# Antibody variants against a Xanthomonadales polyhydroxyalkanoic acid system protein

Target, a polyhydroxyalkanoic acid system family protein from a Xanthomonadales bacterium: MSSILIIHQHNCSKNEACQRAEHMLDDIANDYNLKIEHDGDGQIYFSGSGIQGEVEINHEEIHISASLGFLMLAFKPIISDKIKNKLEEIF

Starting antibody Fv: VH: EVQLVQSGAEVKKPGASVKVSCKASGYTFTKYFIHWVRQAPGQGLEWMGRINPKSGSTNYAQKFQGRVTMTRDTSISTAYMELSRLRSDDTAVYYCARGGFLYWGQGTLVTVSS VL: QSVLTQPPSVSEAPRQRVTISCSGSSSDIGIGSVHWYQQLPGKAPKLLIYYNNERPAGVSDRFSGSKSGTSASLAISGLQSEDEADYYCAARDLATQEWVFGGGTKLTVL

The site lay mostly on the target's β-strands and was rich in acids: Glu37, Asp39, Asp41, Glu54 and Glu56. Among them sat Tyr45, and nearby were small residues such as Ser3, Ser65 and Ser67. At the start, the heavy chain covered target Lys35 through Asp41, the light chain covered the region from Gln52 to Ser67 and the N-terminus, and both reached Tyr45.

Every structure here was computed, and every statement about binding rests on a prediction, not a measurement. Residues are numbered sequentially along each chain, and those labelled heavy or light belong to the antibody.

## 1. Light Ile31Arg

Light Ile31Arg gave a poorer predicted binder than the starting design. In CDR-L1, the isoleucine had rested against target Ser3 and Ser65, whereas the arginine formed salt bridges with target Glu54 and Glu56. Exposed ion pairs must compete with water, and these apparently did not repay the loss of close packing.

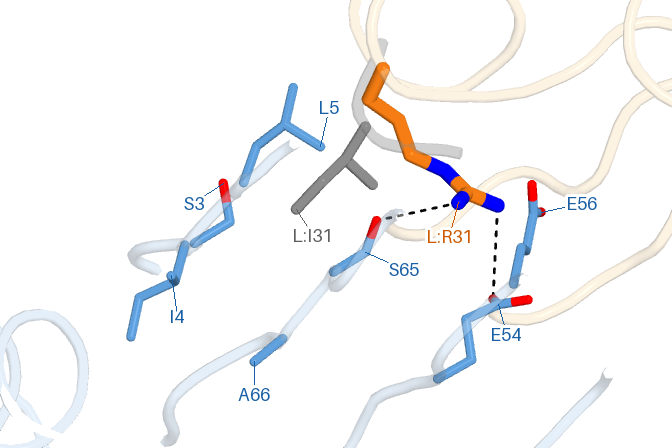
Light Ile31Arg near target Ser3, Glu54, Glu56 and Ser65, with the old side chain in gray, the new one in orange and the target in blue. These views use one predicted model apiece and draw its polar contacts as dashes; a bond that most other predictions lack is treated as absent in the text.

## 2. Heavy Phe33Gln and light Ile31Val

The modelled interface deteriorated with heavy Phe33Gln and light Ile31Val. The CDR-H1 phenylalanine had lain across target Glu37, Asp39 and Tyr45. Glutamine hydrogen-bonded to Glu37 and kept contact with Asp39 but gave up Tyr45, while the shorter valine only grazed target Ser3, Leu5 and Ser65. Both swaps removed nonpolar surface, so either could have been responsible.

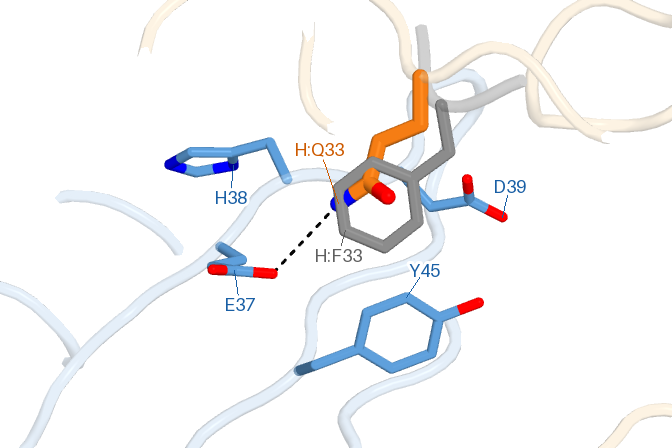
Heavy Phe33Gln beside target Glu37, Asp39 and Tyr45.

## 3. Light Ile31Val, Asn52Thr, Arg92Phe and Gln97Glu

Together, light Ile31Val, Asn52Thr, Arg92Phe and Gln97Glu were predicted to be very harmful, and the complex could not be modelled reliably. In CDR-L3, Arg92 had contacted target Tyr45 and paired with target Glu54, and Gln97 had hydrogen-bonded to target Gln52. Light Asn52 had made no lasting contact. Losing a positive charge and adding a negative one may have suited this acidic face badly, but no single swap could be blamed.

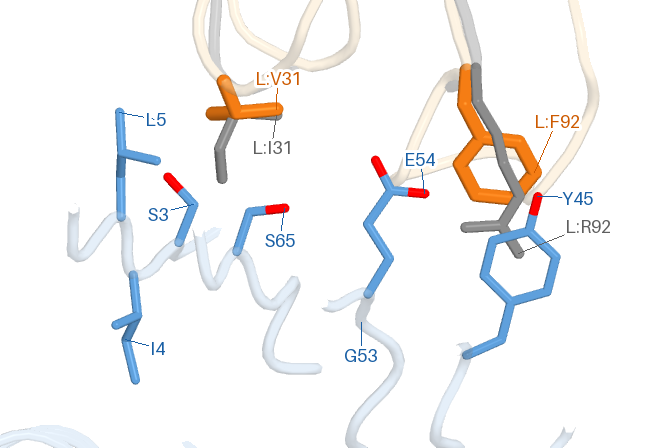
Light Ile31Val and Arg92Phe overlaid on the earlier pose, near target Ser3, Tyr45, Glu54 and Ser65.

## 4. Heavy Ser55Arg and light Ser33Val

Heavy Ser55Arg with light Ser33Val was predicted to destabilize the complex severely. Heavy Ser55 had only brushed target Glu37, and light Ser33 had hydrogen-bonded to target Glu56. Valine cannot make that bond, and arginine added considerable bulk to CDR-H2. With no dependable binding geometry to inspect, the cause stayed open.

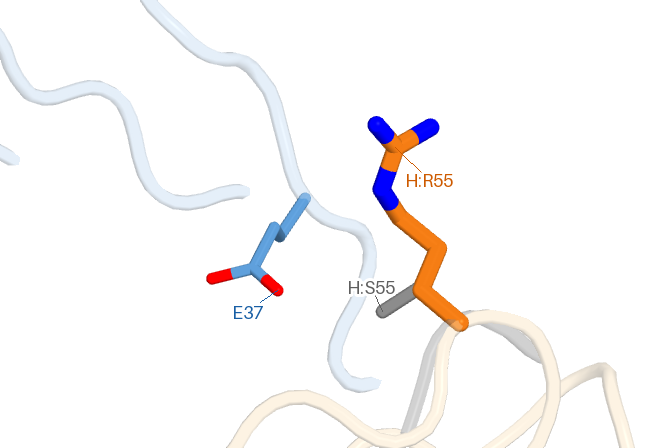
Heavy Ser55Arg overlaid on the earlier pose, next to target Glu37.

## 5. Heavy Phe33Lys and light Arg92Ser

The variant carrying heavy Phe33Lys and light Arg92Ser was a far poorer predicted binder, with no trustworthy placement on the target. Both original side chains had leaned on target Tyr45, and the arginine had also paired with target Glu54. Stripping two broad, flat groups from around the tyrosine plausibly cost more than a lysine near the acids could return.

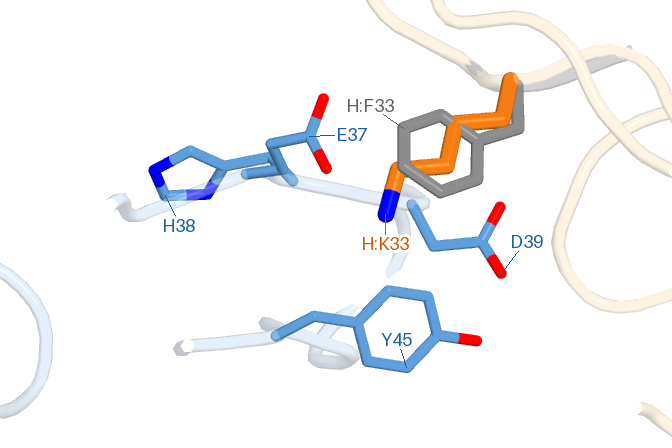
Heavy Phe33Lys overlaid on the earlier pose, near target Glu37, Asp39 and Tyr45.

## 6. Heavy Arg50Lys and Gly99Glu, light Glu54Asp and Leu94Val

With heavy Arg50Lys and Gly99Glu plus light Glu54Asp and Leu94Val, the modelled interface deteriorated sharply and lost any well-defined arrangement. Heavy Arg50 had formed a salt bridge with target Glu37, light Glu54 had touched target Asn58, and light Leu94 had covered target Ser65 and Ser67. All three were shortened. Heavy Gly99 had sat just off target Asp39, where a glutamate might be repelled, though this was not tested alone.

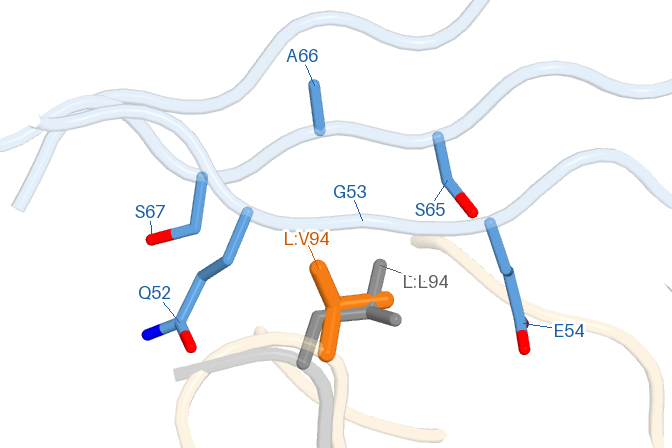
Light Leu94Val near target Gln52, Ser65, Ala66 and Ser67.

## 7. Light Arg92Tyr

Light Arg92Tyr was predicted to be helpful. The salt bridge to target Glu54 disappeared, and the new ring lay against both that glutamate and target Tyr45. An aromatic face may fit this spot better than a flexible charged side chain.

Elsewhere, heavy Lys31 gained a main-chain hydrogen bond with target Gly40, heavy Ser57 bonded to target Glu37, and light Trp99 met target Gln43. Heavy Tyr32 lost its bond to target Asp41. This variant replaced the starting design as the best design so far.

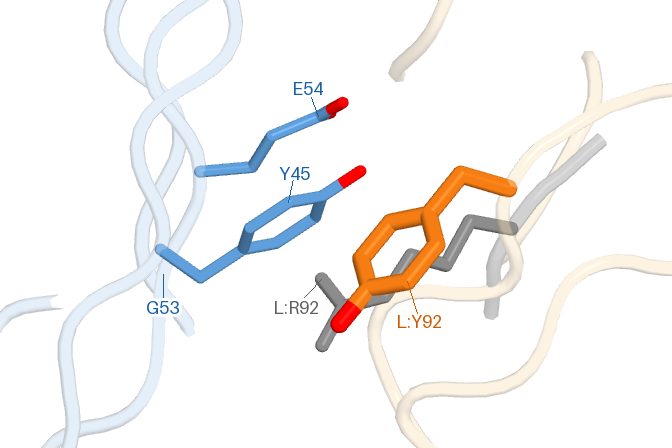
Light Arg92Tyr beside target Tyr45, Gly53 and Glu54.

## 8. Heavy Gly100Tyr, light Tyr51Phe, Glu54Ile and Tyr92Glu

Combining heavy Gly100Tyr with light Tyr51Phe, Glu54Ile and Tyr92Glu was predicted to be strongly destabilizing, and no reliable complex emerged. Heavy Gly100 had been at the fringe of target Asp39 and Asp41. Light Tyr51 had contacted target Glu56 and Asn58, and light Glu54 had skimmed target Asn58 and His59. Tyr92Glu was a natural suspect, since it removed the ring from target Tyr45 and put an acid beside target Glu54, but the other swaps may have contributed.

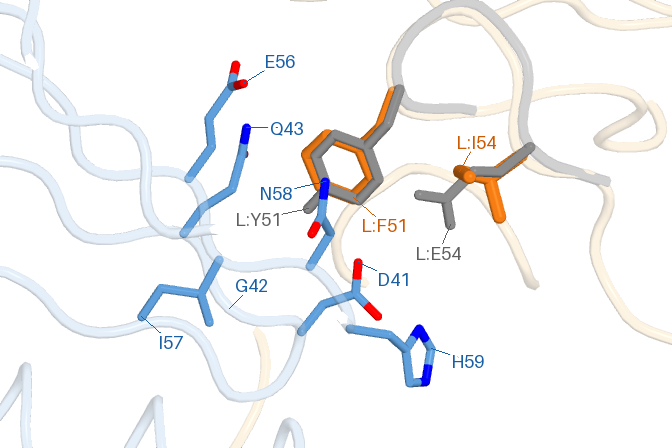
Light Tyr51Phe and Glu54Ile overlaid on the earlier pose, near target Glu56, Asn58 and His59.

## 9. Heavy Tyr32Ile

Heavy Tyr32Ile alone made a much poorer predicted binder. The CDR-H1 ring had spanned target Gly40 and Asp41, while isoleucine reached only Gly40. The main-chain bond from heavy Lys31 to Gly40 also went, and a new bond between heavy His35 and target Asp39 did not compensate. This target loop seemed to favor a flat ring over a branched side chain.

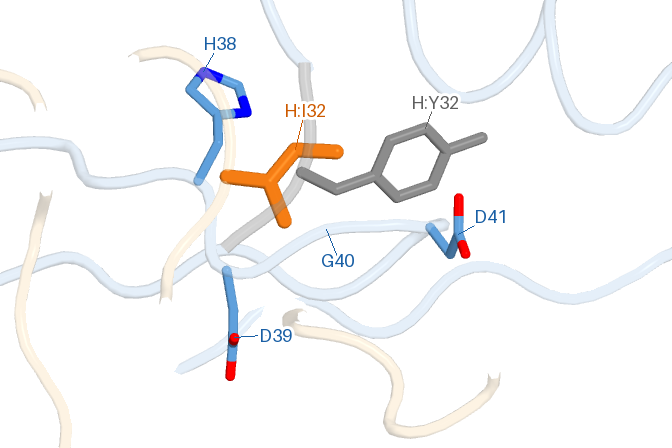
Heavy Tyr32Ile against target Asp39, Gly40 and Asp41.

## 10. Heavy His35Tyr and light Leu94Ile

The modelled interface improved with heavy His35Tyr and light Leu94Ile. The histidine had made no consistent contact, but the longer tyrosine hydrogen-bonded to target Tyr45. Light Ile94 kept the backbone bond to target Gln52 and the contacts with target Ala66 and Ser67, though not those with Gly53 and Ser65. Light Glu54 also gained a bond to target Asn58.

The new link to Tyr45 was an appealing explanation, but the swaps were never separated. Both were carried forward in the best design so far.

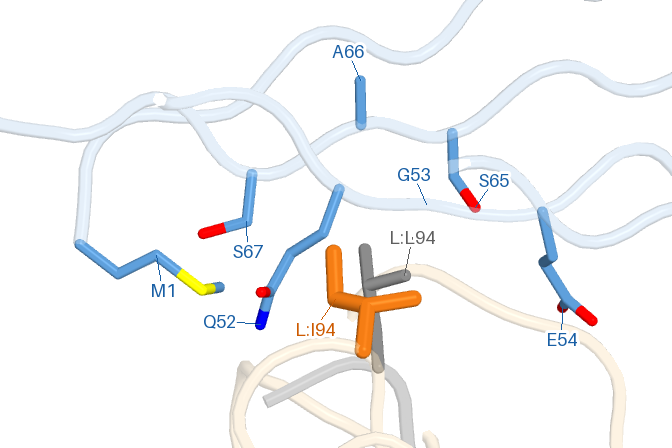
Light Leu94Ile near target Gln52, Ser65, Ala66 and Ser67.

## 11. Light Gly32Phe

Light Gly32Phe was predicted to be very harmful. The CDR-L1 glycine had no regular contact, and the phenylalanine reached target Glu54 and Ser65. However, light Ile31 lost target Ser65, and light Ile94 lost both target Ala66 and its backbone bond to target Gln52. The ring probably crowded its neighbors, or the loop needed glycine's backbone freedom.

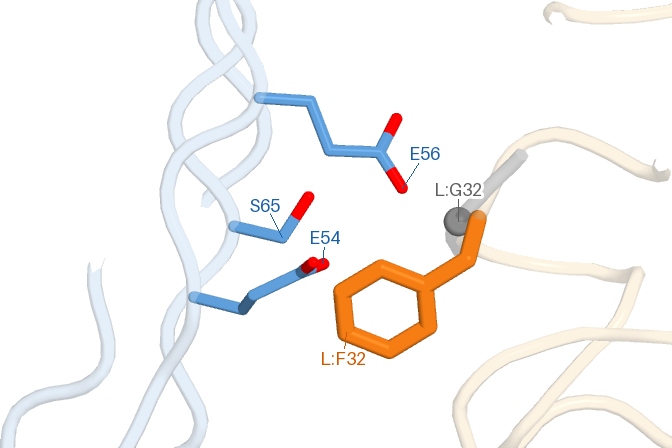
Light Gly32Phe beside target Glu54, Glu56 and Ser65.

## 12. Light Ser26Ala

Light Ser26Ala was predicted to be harmless but brought no gain. Neither side chain engaged the target consistently at this edge of CDR-L1, so the hydroxyl appeared dispensable. The swap was not kept.

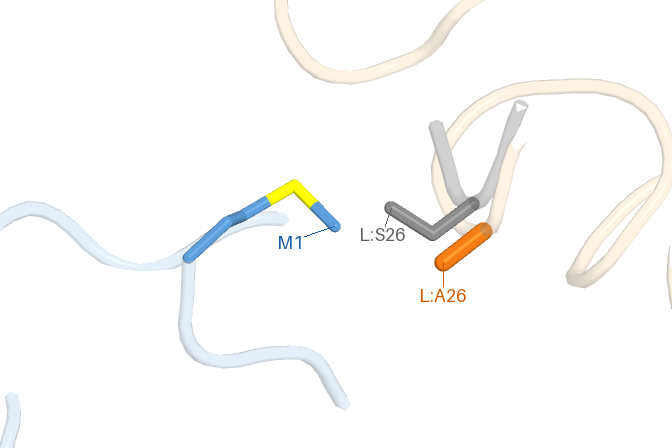
Light Ser26Ala near target Met1.

## 13. Heavy Ser57Thr

Predicted binding hardly moved with heavy Ser57Thr. The CDR-H2 serine had hydrogen-bonded to target Lys35 and Glu37. Threonine kept the Glu37 bond and nestled against that residue but lost Lys35, apparently an even trade. The serine stayed.

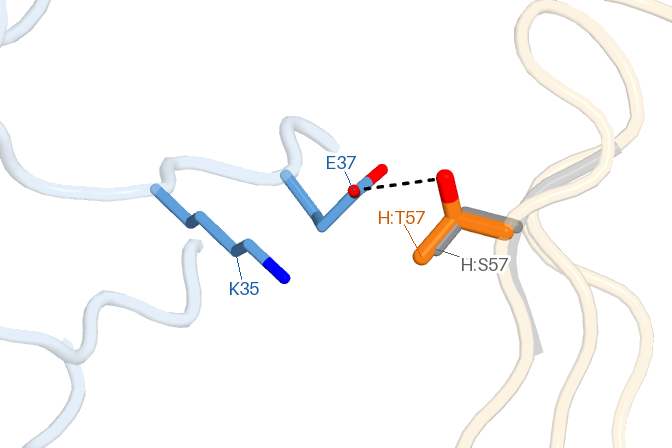
Heavy Ser57Thr beside target Lys35 and Glu37.

## 14. Light Glu54Leu and Trp99Ile

Light Glu54Leu and Trp99Ile left the modelled interface about as good as before. Hydrogen bonds from light Glu54 to target Asn58 and from light Trp99 to target Tyr45 gave way to faint contacts, while light Ile94 picked up target Gly53. Neither bond seemed essential in this background. Neither swap was retained.

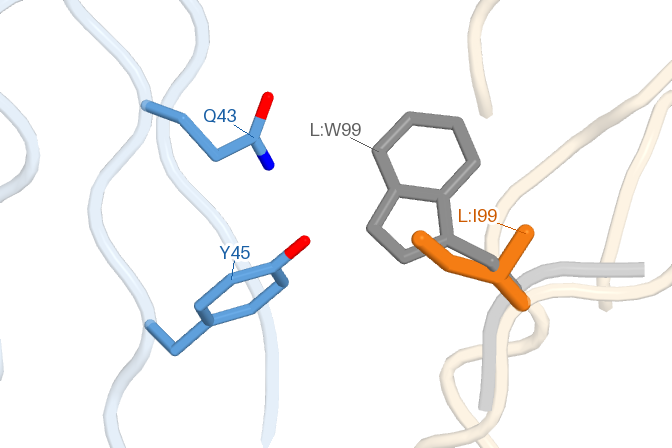
Light Trp99Ile near target Gln43 and Tyr45.

## 15. Heavy Phe33Tyr and light Tyr92Phe

Heavy Phe33Tyr with light Tyr92Phe was predicted to be neutral. Heavy Tyr33 still covered target Glu37, His38 and Asp39, though no longer Tyr45. Light Phe92 held target Tyr45 and Glu54 as the tyrosine had, suggesting that the ring mattered more than its hydroxyl. It also made phenylalanine an unlikely sole cause of the loss in variant 3. Nearby polar contacts were both gained and lost, and the best design so far was unchanged.

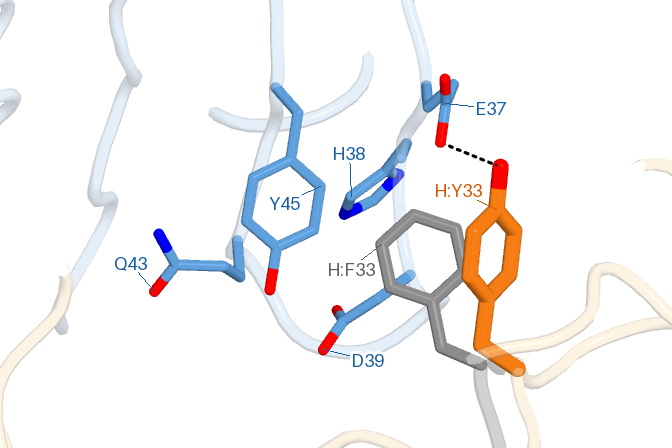
Heavy Phe33Tyr beside target Glu37, His38, Asp39 and Tyr45.

## 16. Heavy Phe33Tyr, Arg50Tyr and Asn52His, light Tyr51Lys

Heavy Phe33Tyr, Arg50Tyr and Asn52His together with light Tyr51Lys gave a far poorer predicted binder, whose position on the target was uncertain. Heavy Arg50 had rested on target Tyr45, heavy Asn52 had been just within reach of target Glu37, and light Tyr51 had lain against target Glu56 and Asn58. Since Phe33Tyr had been tolerated in variant 15, suspicion fell on the other swaps, or on crowding among the new heavy-chain rings.

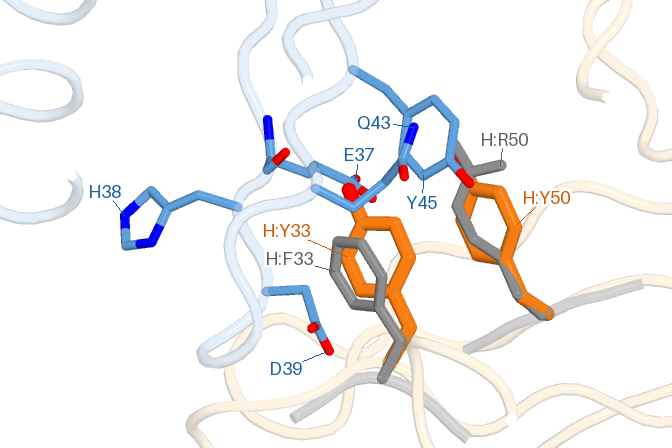
Heavy Phe33Tyr and Arg50Tyr overlaid on the earlier pose, near target Glu37, Asp39 and Tyr45.

## 17. Heavy Tyr32Phe, Pro53Ala and Gly100Lys, light Ser33Ile

Heavy Tyr32Phe, Pro53Ala and Gly100Lys with light Ser33Ile were predicted to stabilize the complex. Where glycine had offered little, heavy Lys100 in CDR-H3 contacted target Asp41, hydrogen-bonded to its backbone and formed a salt bridge with target Glu56. Light Ile33 exchanged the serine's bond to Glu56 for packing against Glu56 and target His63, so that bond was not indispensable here.

Heavy Phe32 kept a ring over target Gly40 and Asp41, though it lost Asp39. Heavy position 53 stayed out of contact. Heavy Arg98 paired with target Asp41, and light Ile31 and Tyr51 reached target His63 and Glu61, respectively. The lysine looked well matched to its acidic surroundings, but the credit belonged to the set, and all four swaps were kept.

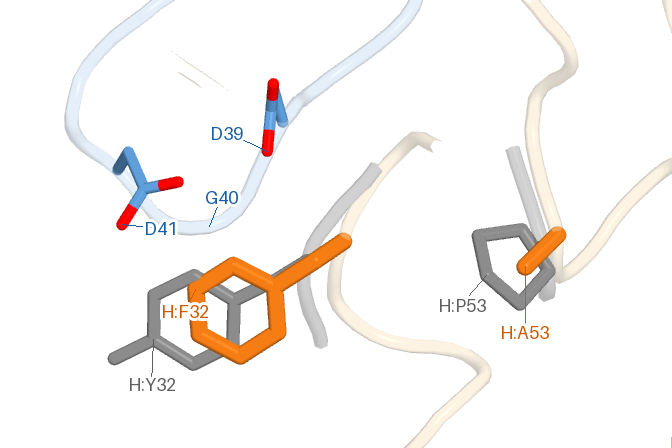
Heavy Tyr32Phe and Pro53Ala, with target Asp39, Gly40 and Asp41.

## The final design

Variant 17 was the best overall, a far better predicted binder than the start, with a confidently modelled interface. It carried heavy Tyr32Phe, His35Tyr, Pro53Ala and Gly100Lys, and light Ser33Ile, Arg92Tyr and Leu94Ile.

Final sequence: VH: EVQLVQSGAEVKKPGASVKVSCKASGYTFTKFFIYWVRQAPGQGLEWMGRINAKSGSTNYAQKFQGRVTMTRDTSISTAYMELSRLRSDDTAVYYCARGKFLYWGQGTLVTVSS VL: QSVLTQPPSVSEAPRQRVTISCSGSSSDIGIGIVHWYQQLPGKAPKLLIYYNNERPAGVSDRFSGSKSGTSASLAISGLQSEDEADYYCAAYDIATQEWVFGGGTKLTVL

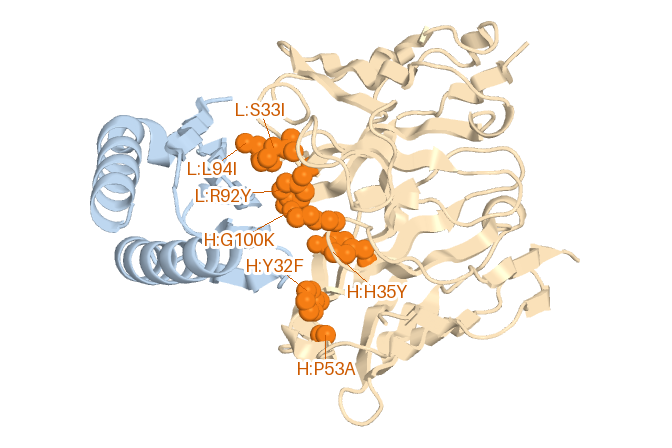
The final complex, with the target in pale blue, the antibody in pale orange and the side chains that differ from the start as orange spheres.

## What this target wants from a binder

The predictions favored aromatic rings around target Tyr45 and the Glu37 to Asp41 stretch. Light 92 did well with tyrosine, the only isolated swap to improve the model, and tolerated phenylalanine. Heavy 32 and 33 accepted either ring, and heavy Tyr35 supplied hydrogen bonds to target Asp39 and Tyr45.

Positive charge was favored selectively. The best model paired heavy Arg50, Arg98 and Lys100 with target Glu37, Asp41 and Glu56, respectively. Yet arginine did worse than isoleucine at light 31 and worse than tyrosine at light 92, despite its salt bridges. Isoleucines at light 31, 33 and 94 covered the target strand from His63 to Ser67, with light Tyr51 against target Glu56, Asn58 and Glu61. Light 26, 54 and 99 and heavy 57 allowed some latitude.

The predictions argued against a bulky residue at light 32 and against giving up the ring at heavy 32. Less certainly, because these swaps came in groups, they also disfavored nonaromatic residues at heavy 33, shorter side chains at light 31, and new acids facing this already acidic surface.